# Nanobody mutations against a HypC/HybG/HupF family chaperone

The target was a HypC/HybG/HupF family hydrogenase formation chaperone from *Rhodoblastus* sp.

Target sequence: MCMGTPMTVVESDEMVAQCRRGAEMRRISMALVGAQPPGACVLVHLDTAVRVLEADEARMIDEALEGLAAAMRGEPFEHRFADLQGAIPTLPEPPR

Starting nanobody, numbered sequentially along the chain: EVQLVESGGGLVQAGGSLRLSCVASGITISSSAMAWYRQPPGNERDWVATINGGDRYYADSVKGRFTVSRDNAKNTLYLQMNSLEPEDTATYYCWDVSRQIWGQGTLVTVSS

Predicted structure:
Amino acid sequence: MCMGTPMTVVESDEMVAQCRRGAEMRRISMALVGAQPPGACVLVHLDTAVRVLEADEARMIDEALEGLAAAMRGEPFEHRFADLQGAIPTLPEPPR
Amino acid sequence: EVQLVESGGGLVQAGGSLRLSCVASGITISSSAMAWYRQPPGNERDWVATINGGDRYYADSVKGRFTVSRDNAKNTLYLQMNSLEPEDTATYYCWDVSRQIWGQGTLVTVSS
């Protein structure tokens, strides 16, 4: 789970913004950064903008997040068992 | 020292055009989102336009009349204002969004 996700401000007041990432629209607290203009990029963690991002920071974070998503689409074993409704497979005991 | 300095304001007749400049020193603006705001007399600052990378955003009240741009070689942000109306009268400020820095402002007065 990444620390934060870049999002673009669509509209904002001092406390709340509507922000977009791809097709996703989310209501984000702006309490830490204040009102930002449409087009600003912010780093979102737990539905809160924690700082304003430079364009190349946002691009680098986006690239890192896309790489992680691609790795996760490499199909971790545990995710296949989520489709077995009502079945909870017994997982091996974690190593110590 | 980091500074943003606006220029190009003045008195212009309604229907006229004006180009504002915002010259940055001590920072490079090409990596930042940059915005224009304006403060009409006796009112709060209102957002006008943003440029971020290749994307440009405009307030509805100026869309189609104003164009934001920048010249990275001159480290300068521009606002081209066409078809000016008396309601565009304000002090115009540039704003470095990423660094949260205001310029000093340049006054635009549009007479009817």
């Amino acid at each position: 789970m990444c620390m934060g996700t870049p999002m673009t401000v669509v509209e904002s007041d001092e406390m709340v913004a509507q922000c977009r990432r791809g097709a996703e629209m989310r209501r984000i607290s702006m309490a830490l950064v204040g009102a930002q203009p449409p087009g600003a990029c912010v780093l979102v963690h737990l539905d809160t903008a924690v700082r304003v991002l430079e364009a190349d920071e946002a691009r680098m974070i986006d690239e890192a997040l896309e790489g992680l998503a691609a790795a996760m689409r490499g199909e971790p074993f545990e995710h296949r068992f989520a489709d077995l409704q009502g079945a909870i497979p017994t997982l091996p005991e974690p190593p110590r | 020292e980091v500074q943003l300095v606006e220029s190009g304001g003045g008195l212009v007749q309604a229907g006229g055009s004006l180009r504002l400049s915002c010259v940055a020193s001590g920072i490079t603006i090409s990596s930042s989102a940059m915005a224009w705001y304006r403060q009409p007399p006796g009112n709060e600052r209102d957002w006008v336009a943003t440029i971020n990378g290749g994307d440009r955003y405009y307030a509805d009240s100026v869309k189609g009349r104003f164009t934001v741009s920048r010249d990275n070689a001159k480290n300068t942000l521009y606002l081209q204002m066409n078809s000016l109306e008396p309601e565009d009268t304000a002090t115009y400020y540039c704003w470095d969004v990423s660094r949260q820095i205001w310029g000093q402002g340049t006054l635009v007065t549009v007479s009817s």

All structures and effects reported here came from computational prediction, and none was measured.

## 1. p.Asn52Phe

The mutation p.Asn52Phe was predicted to weaken binding greatly relative to the starting design, which remained the template. In CDR2, Asn52 had formed a hydrogen bond to the backbone of target Gly39. Phenylalanine cannot supply that bond, and no reliable complex was modelled, suggesting that the ring offered no adequate substitute in this background.

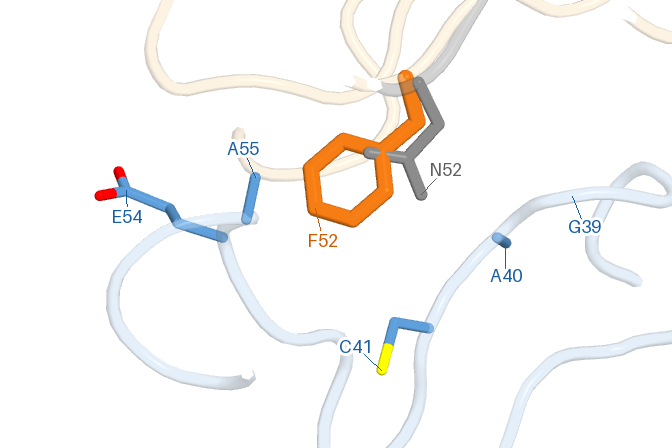
p.Asn52Phe overlaid on the template's pose, with the old side chain gray, the new one orange, and target Gly39, Cys41 and Ala55 among the blue residues. In every panel, a dashed line is a polar contact in that particular model; some don't hold up in repeat predictions, and the text doesn't count them.

## 2. p.Ser98Asp

The main finding for p.Ser98Asp was a much weaker predicted interaction, and the template was kept. Ser98 in CDR3 had only grazed target Val52, Leu53 and Glu54. The variant had no dependable pose, possibly because its new carboxylate was repelled by that glutamate.

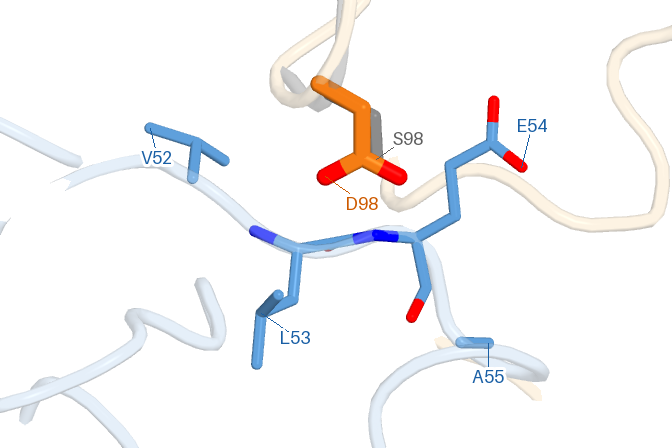
p.Ser98Asp overlaid on the template's pose near target Val52, Leu53 and Glu54.

## 3. p.Ser98Asn

With p.Ser98Asn in place, the binder outperformed the template in predicted binding and replaced it. Where serine had made only marginal contact, Asn98 hydrogen-bonded to the backbone of target Leu53 and packed against Glu54. Asparagine resembles aspartate in size but is neutral and can donate hydrogen bonds, which probably suited this strand end beside an acidic residue.

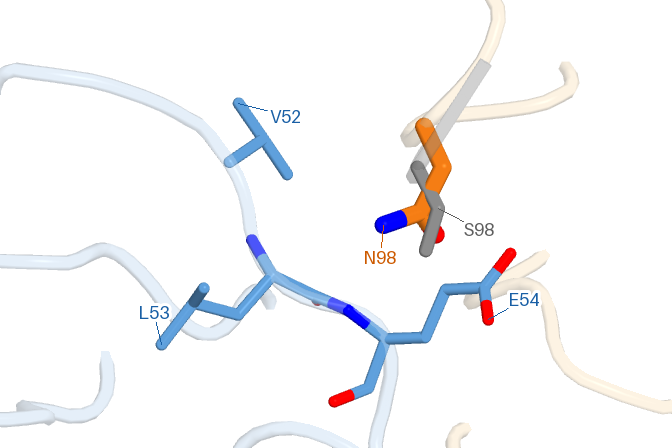
p.Ser98Asn beside target Val52, Leu53 and Glu54.

## 4. p.Ser31Ile + p.Arg99Pro

The p.Ser31Ile + p.Arg99Pro change hurt predicted binding severely and was discarded. Ser31 in CDR1 had lightly touched target Glu54 and Ala55, and Arg99 in CDR3 had brushed Glu54. No credible pose remained. Losing two polar side chains near the glutamate, or constraining CDR3 with proline, could have been responsible.

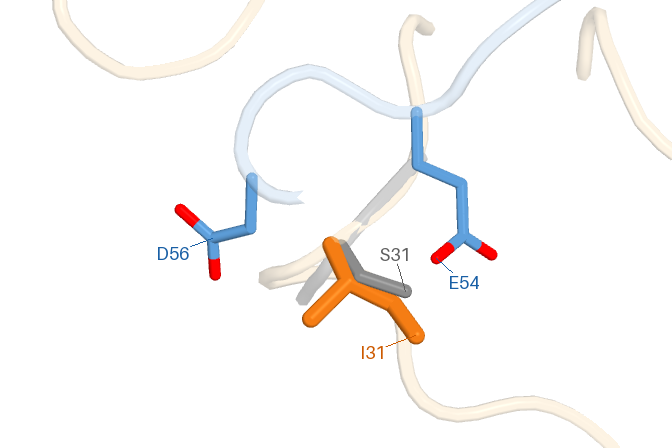
p.Ser31Ile overlaid on the template's pose near target Glu54 and Asp56.

## 5. p.Ala33Thr + p.Asn52Phe

The pair p.Ala33Thr + p.Asn52Phe strengthened predicted binding and was carried forward. Ala33 in CDR1 had made no consistent contact, whereas Thr33 rested against target Ala40. Binder position 52 exchanged its hydrogen bond to Gly39 for packing against target Cys41, Glu54 and Ala55, a plausible gain in buried surface.

The same phenylalanine had been strongly unfavorable in candidate 1. Its effect therefore appeared to depend on Thr33, the previously acquired Asn98, or both, and neither new mutation could be credited alone.

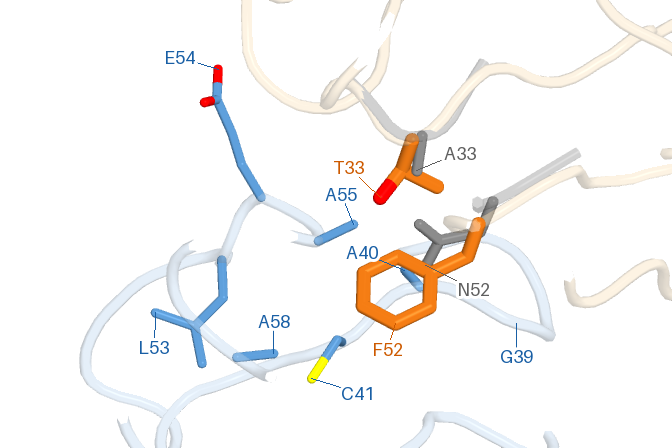
p.Ala33Thr + p.Asn52Phe with target residues including Gly39, Ala40, Cys41, Glu54 and Ala55.

## 6. p.Ser30Gly + p.Gly54Asp

For p.Ser30Gly + p.Gly54Asp, the result was a stronger predicted interaction, and this candidate became the template. Neither binder position 30 in CDR1 nor position 54 in CDR2 made steady contact with the target before or after mutation. The contacts thus did not explain the gain, although an indirect effect on loop shape was possible.

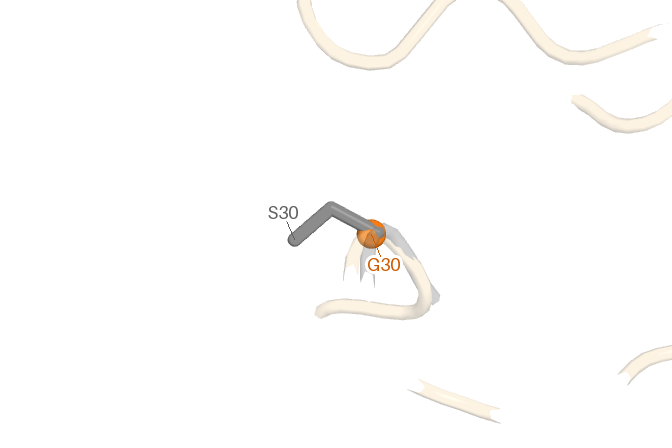
p.Ser30Gly, with no target residue close enough to be drawn.

## 7. p.Asn98Pro

Carrying p.Asn98Pro, the binder fell far below the template in predicted binding and was dropped. Pro98 still packed against target Glu54 but, having no hydrogen-bond donor, lost the bond to the Leu53 backbone.

CDR1 contacts also changed. Binder Ser31 lost its hydrogen bonds to target Glu54 and Ala55 and its packing against Asp56. Binder Thr33 gained hydrogen bonds to Glu54, and Ala35 packed against target Pro37, but these additions apparently did not compensate.

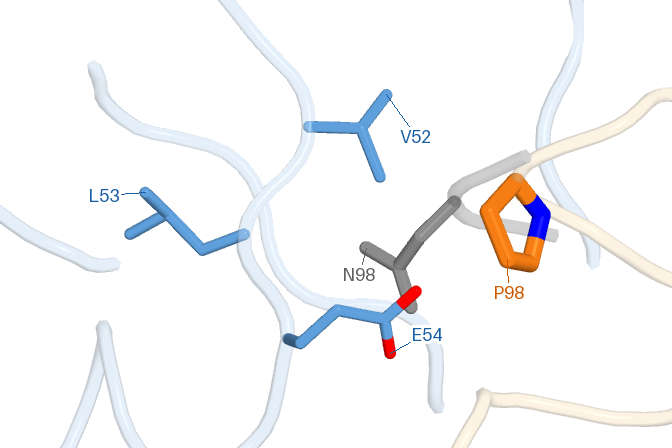
p.Asn98Pro beside target Val52, Leu53 and Glu54.

## 8. p.Gly53Phe + p.Asn98Lys

The p.Gly53Phe + p.Asn98Lys change was very damaging to predicted binding, so the template stood. Binder Gly53 in CDR2 had just reached target Ala55, while Asn98 had bonded to the backbone of target Leu53. The variant could not be placed with confidence. A bulky ring may have crowded the helix at Ala55, or lysine may have replaced the amide poorly.

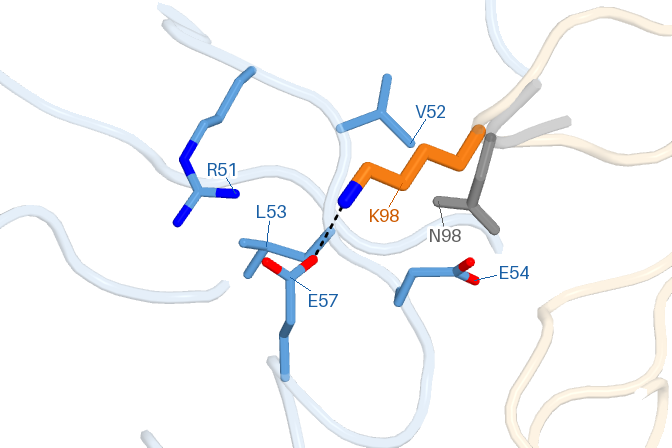
p.Asn98Lys near target Arg51, Leu53, Glu54 and Glu57.

## 9. p.Ser32Arg + p.Thr50Ser

The combination p.Ser32Arg + p.Thr50Ser sharply weakened predicted binding and was not retained. In CDR1, Arg32 turned a faint contact with target Glu54 into a salt bridge, but the template's bridge from binder Arg99 to that residue disappeared. In CDR2, Ser50 kept threonine's hydrogen bond to the target Pro38 backbone but, lacking the methyl group, no longer packed against Gly39.

Binder Ser31 and Tyr57 also lost their packing against target Asp56 and Thr8, respectively. The pair seemed to trade one salt bridge for another while loosening the surrounding fit.

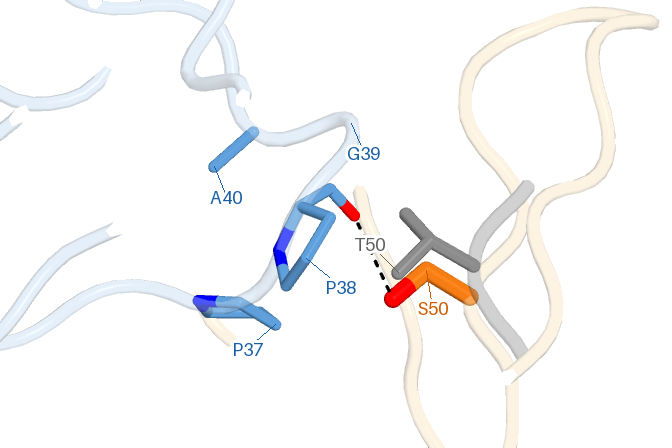
p.Thr50Ser beside target Pro37, Pro38, Gly39 and Ala40.

## 10. p.Phe52Tyr + p.Asn98Arg

The finding for p.Phe52Tyr + p.Asn98Arg was an essentially unchanged predicted interaction, and the template was kept. Tyr52 packed against target Cys41 and Ala55 as phenylalanine had. Arg98 gave up the Leu53 hydrogen bond, stayed against target Glu54 and formed salt bridges with Glu54 and Glu57, while approaching the like-charged target Arg51.

Binder Ser31, Thr33 and Ala35 showed the same losses and gains as in candidate 7. The new salt bridges may have offset the costs here, although the two mutations were not separated.

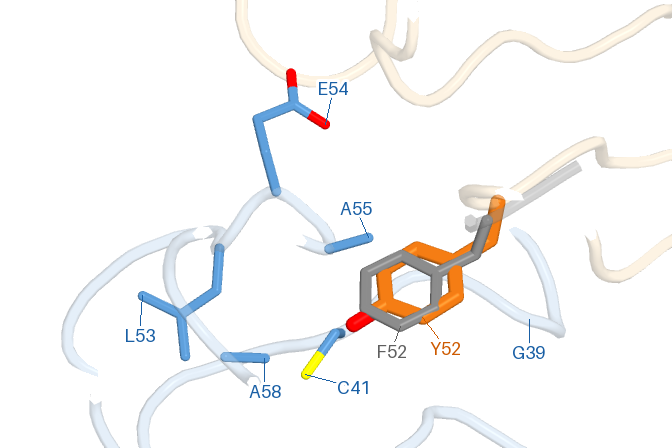
p.Phe52Tyr with target residues including Gly39, Cys41, Glu54 and Ala55.

## 11. p.Thr33Ile + p.Asn98Ser

With p.Thr33Ile + p.Asn98Ser, the binder was predicted to underperform the template by a wide margin, and both mutations were rejected. No trustworthy pose emerged. Isoleucine put a larger, nonpolar group where Thr33 had met target Ala40, and serine removed the amide that had reached the Leu53 backbone. Either could have contributed.

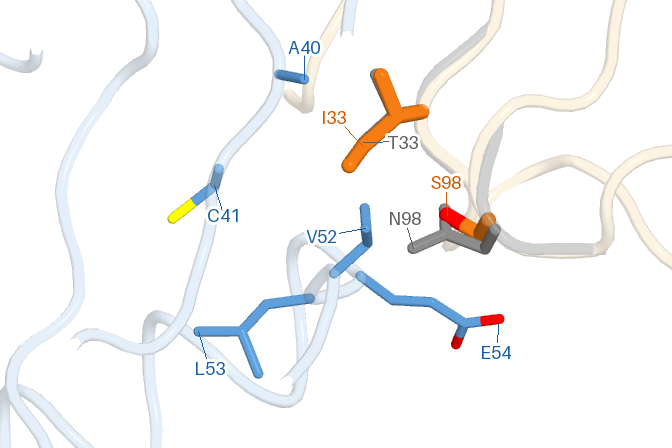
p.Thr33Ile + p.Asn98Ser overlaid on the template's pose near target Ala40, Leu53 and Glu54.

## 12. p.Thr33Val

The p.Thr33Val change hurt predicted binding badly and was set aside. The modelled complex became unreliable even though valine has nearly the same shape as threonine, with a methyl in place of the hydroxyl. This suggested that polarity mattered in this template. However, Thr33's only steady contact had been packing against target Ala40, so the contacts did not establish why.

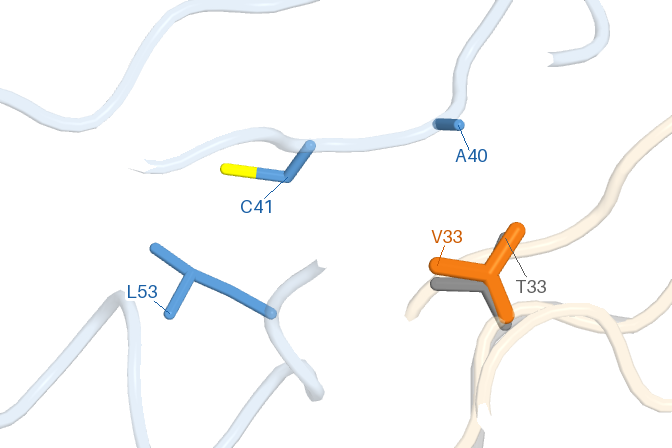
p.Thr33Val overlaid on the template's pose near target Ala40, Cys41 and Leu53.

## 13. p.Ala35Phe + p.Tyr57His

Together, p.Ala35Phe + p.Tyr57His greatly weakened predicted binding, leaving the template in place. Ala35 in CDR1 had lain at the edge of contact with target Pro37, and Tyr57 in CDR2 had packed against target Thr8 and Gly39. No convincing pose was found. Phenylalanine may have been too large beside the proline, or histidine may have covered the strand surface less well.

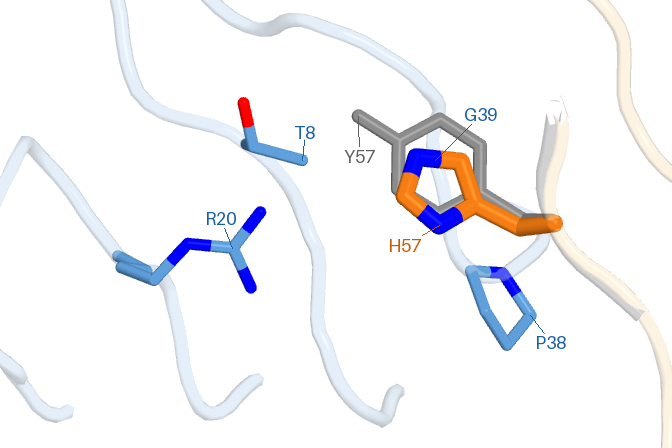
p.Tyr57His overlaid on the template's pose near target Thr8, Arg20, Pro38 and Gly39.

## 14. p.Val97Glu + p.Asn98Tyr

The outcome of p.Val97Glu + p.Asn98Tyr was a far weaker predicted interaction, and neither mutation was adopted. Val97 in CDR3 had made a nonpolar contact with target Pro37. Glutamate introduced a charge there, while tyrosine replaced the compact amide bonded to target Leu53 with a large ring. Either mismatch might account for the absence of a well-defined pose.

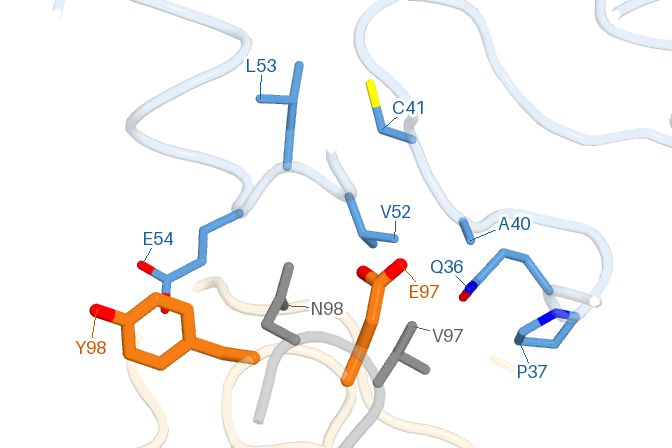
p.Val97Glu + p.Asn98Tyr overlaid on the template's pose near target Gln36, Pro37, Leu53 and Glu54.

## 15. p.Val97Ile + p.Asn98Asp

Bearing p.Val97Ile + p.Asn98Asp, the binder trailed the template badly in predicted binding and was discarded. Its pose was uncertain. Isoleucine preserved the nonpolar character facing target Pro37, whereas aspartate removed the side-chain donor for Leu53 and placed a negative charge near target Glu54. Candidate 2 made aspartate the likelier cause, although isoleucine was not tested alone.

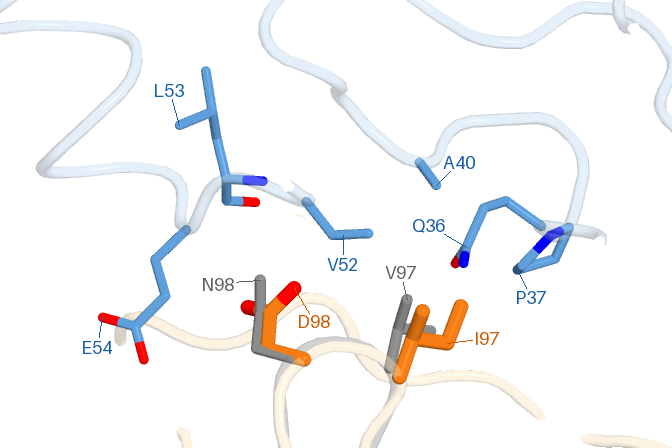
p.Val97Ile + p.Asn98Asp overlaid on the template's pose near target Pro37, Leu53 and Glu54.

## 16. p.Thr50Asp

The p.Thr50Asp change was highly detrimental to predicted binding, and the template was retained. Thr50 had hydrogen-bonded to the backbone of target Pro38 and packed against Gly39. Proline's backbone offers only a carbonyl acceptor, to which a charged aspartate cannot donate, and this probably explained why no reliable complex formed in the model.

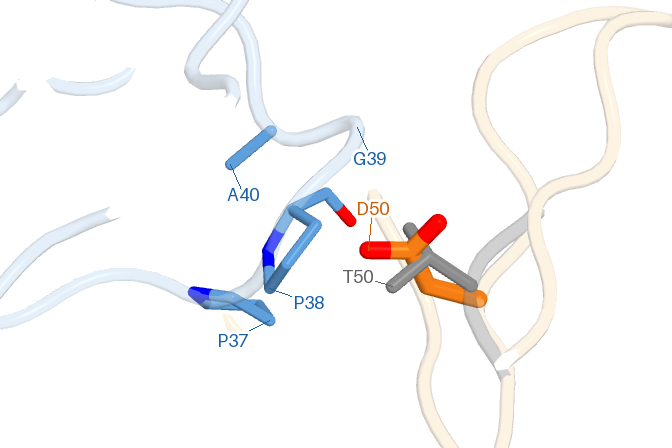
p.Thr50Asp overlaid on the template's pose near target Pro37, Pro38, Gly39 and Ala40.

## Final design and target preferences

The best design was candidate 6, carrying p.Ser30Gly + p.Ala33Thr + p.Asn52Phe + p.Gly54Asp + p.Ser98Asn. Its interface was modelled with confidence, and its predicted binding far exceeded that of the starting nanobody.

Final sequence: EVQLVESGGGLVQAGGSLRLSCVASGITIGSSTMAWYRQPPGNERDWVATIFGDDRYYADSVKGRFTVSRDNAKNTLYLQMNSLEPEDTATYYCWDVNRQIWGQGTLVTVSS

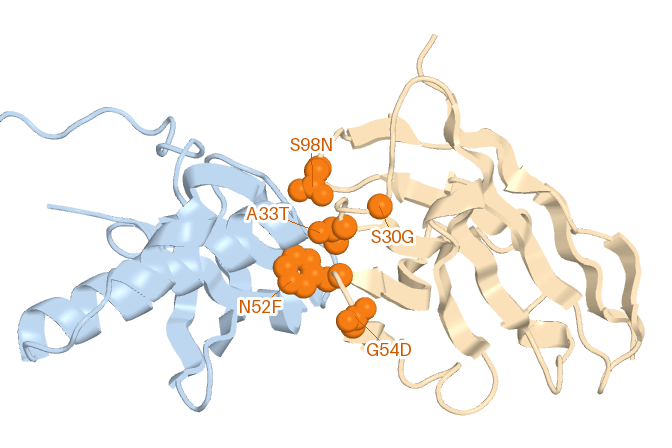
The final complex, with the target pale blue, the binder pale orange and the side chains that differ from the start as orange spheres.

Along target Pro37 to Cys41, the predictions favored close packing by uncharged side chains. Binder framework Trp47 covered Pro37 and Pro38, Val97 met Pro37, and Tyr57 lay against Gly39 and Thr8. Threonine suited binder position 50, where it bonded to the Pro38 backbone, and position 33, against Ala40. An aromatic ring at binder position 52 covered Cys41 and Ala55, but was favored only with Thr33 and Asn98 already present or introduced alongside it.

Along target Leu53 to Asp56, the predictions favored hydrogen-bond donors and a suitably placed positive charge. Binder Asn98 bonded to the Leu53 backbone, Ser31 bonded to Glu54 and the Ala55 backbone, and Arg99 formed a salt bridge with Glu54. Arg98 paired with Tyr52 was a comparable alternative. Binder Gly30 and Asp54 were favored as a pair without steady target contact.

The clearest substitutions to avoid in the binder were aspartate at 50 or 98, proline at 98 and valine at 33. Large rings at 35 or 53 and glutamate at 97 were also suspect, but were predicted to be unfavorable only in combination with other mutations.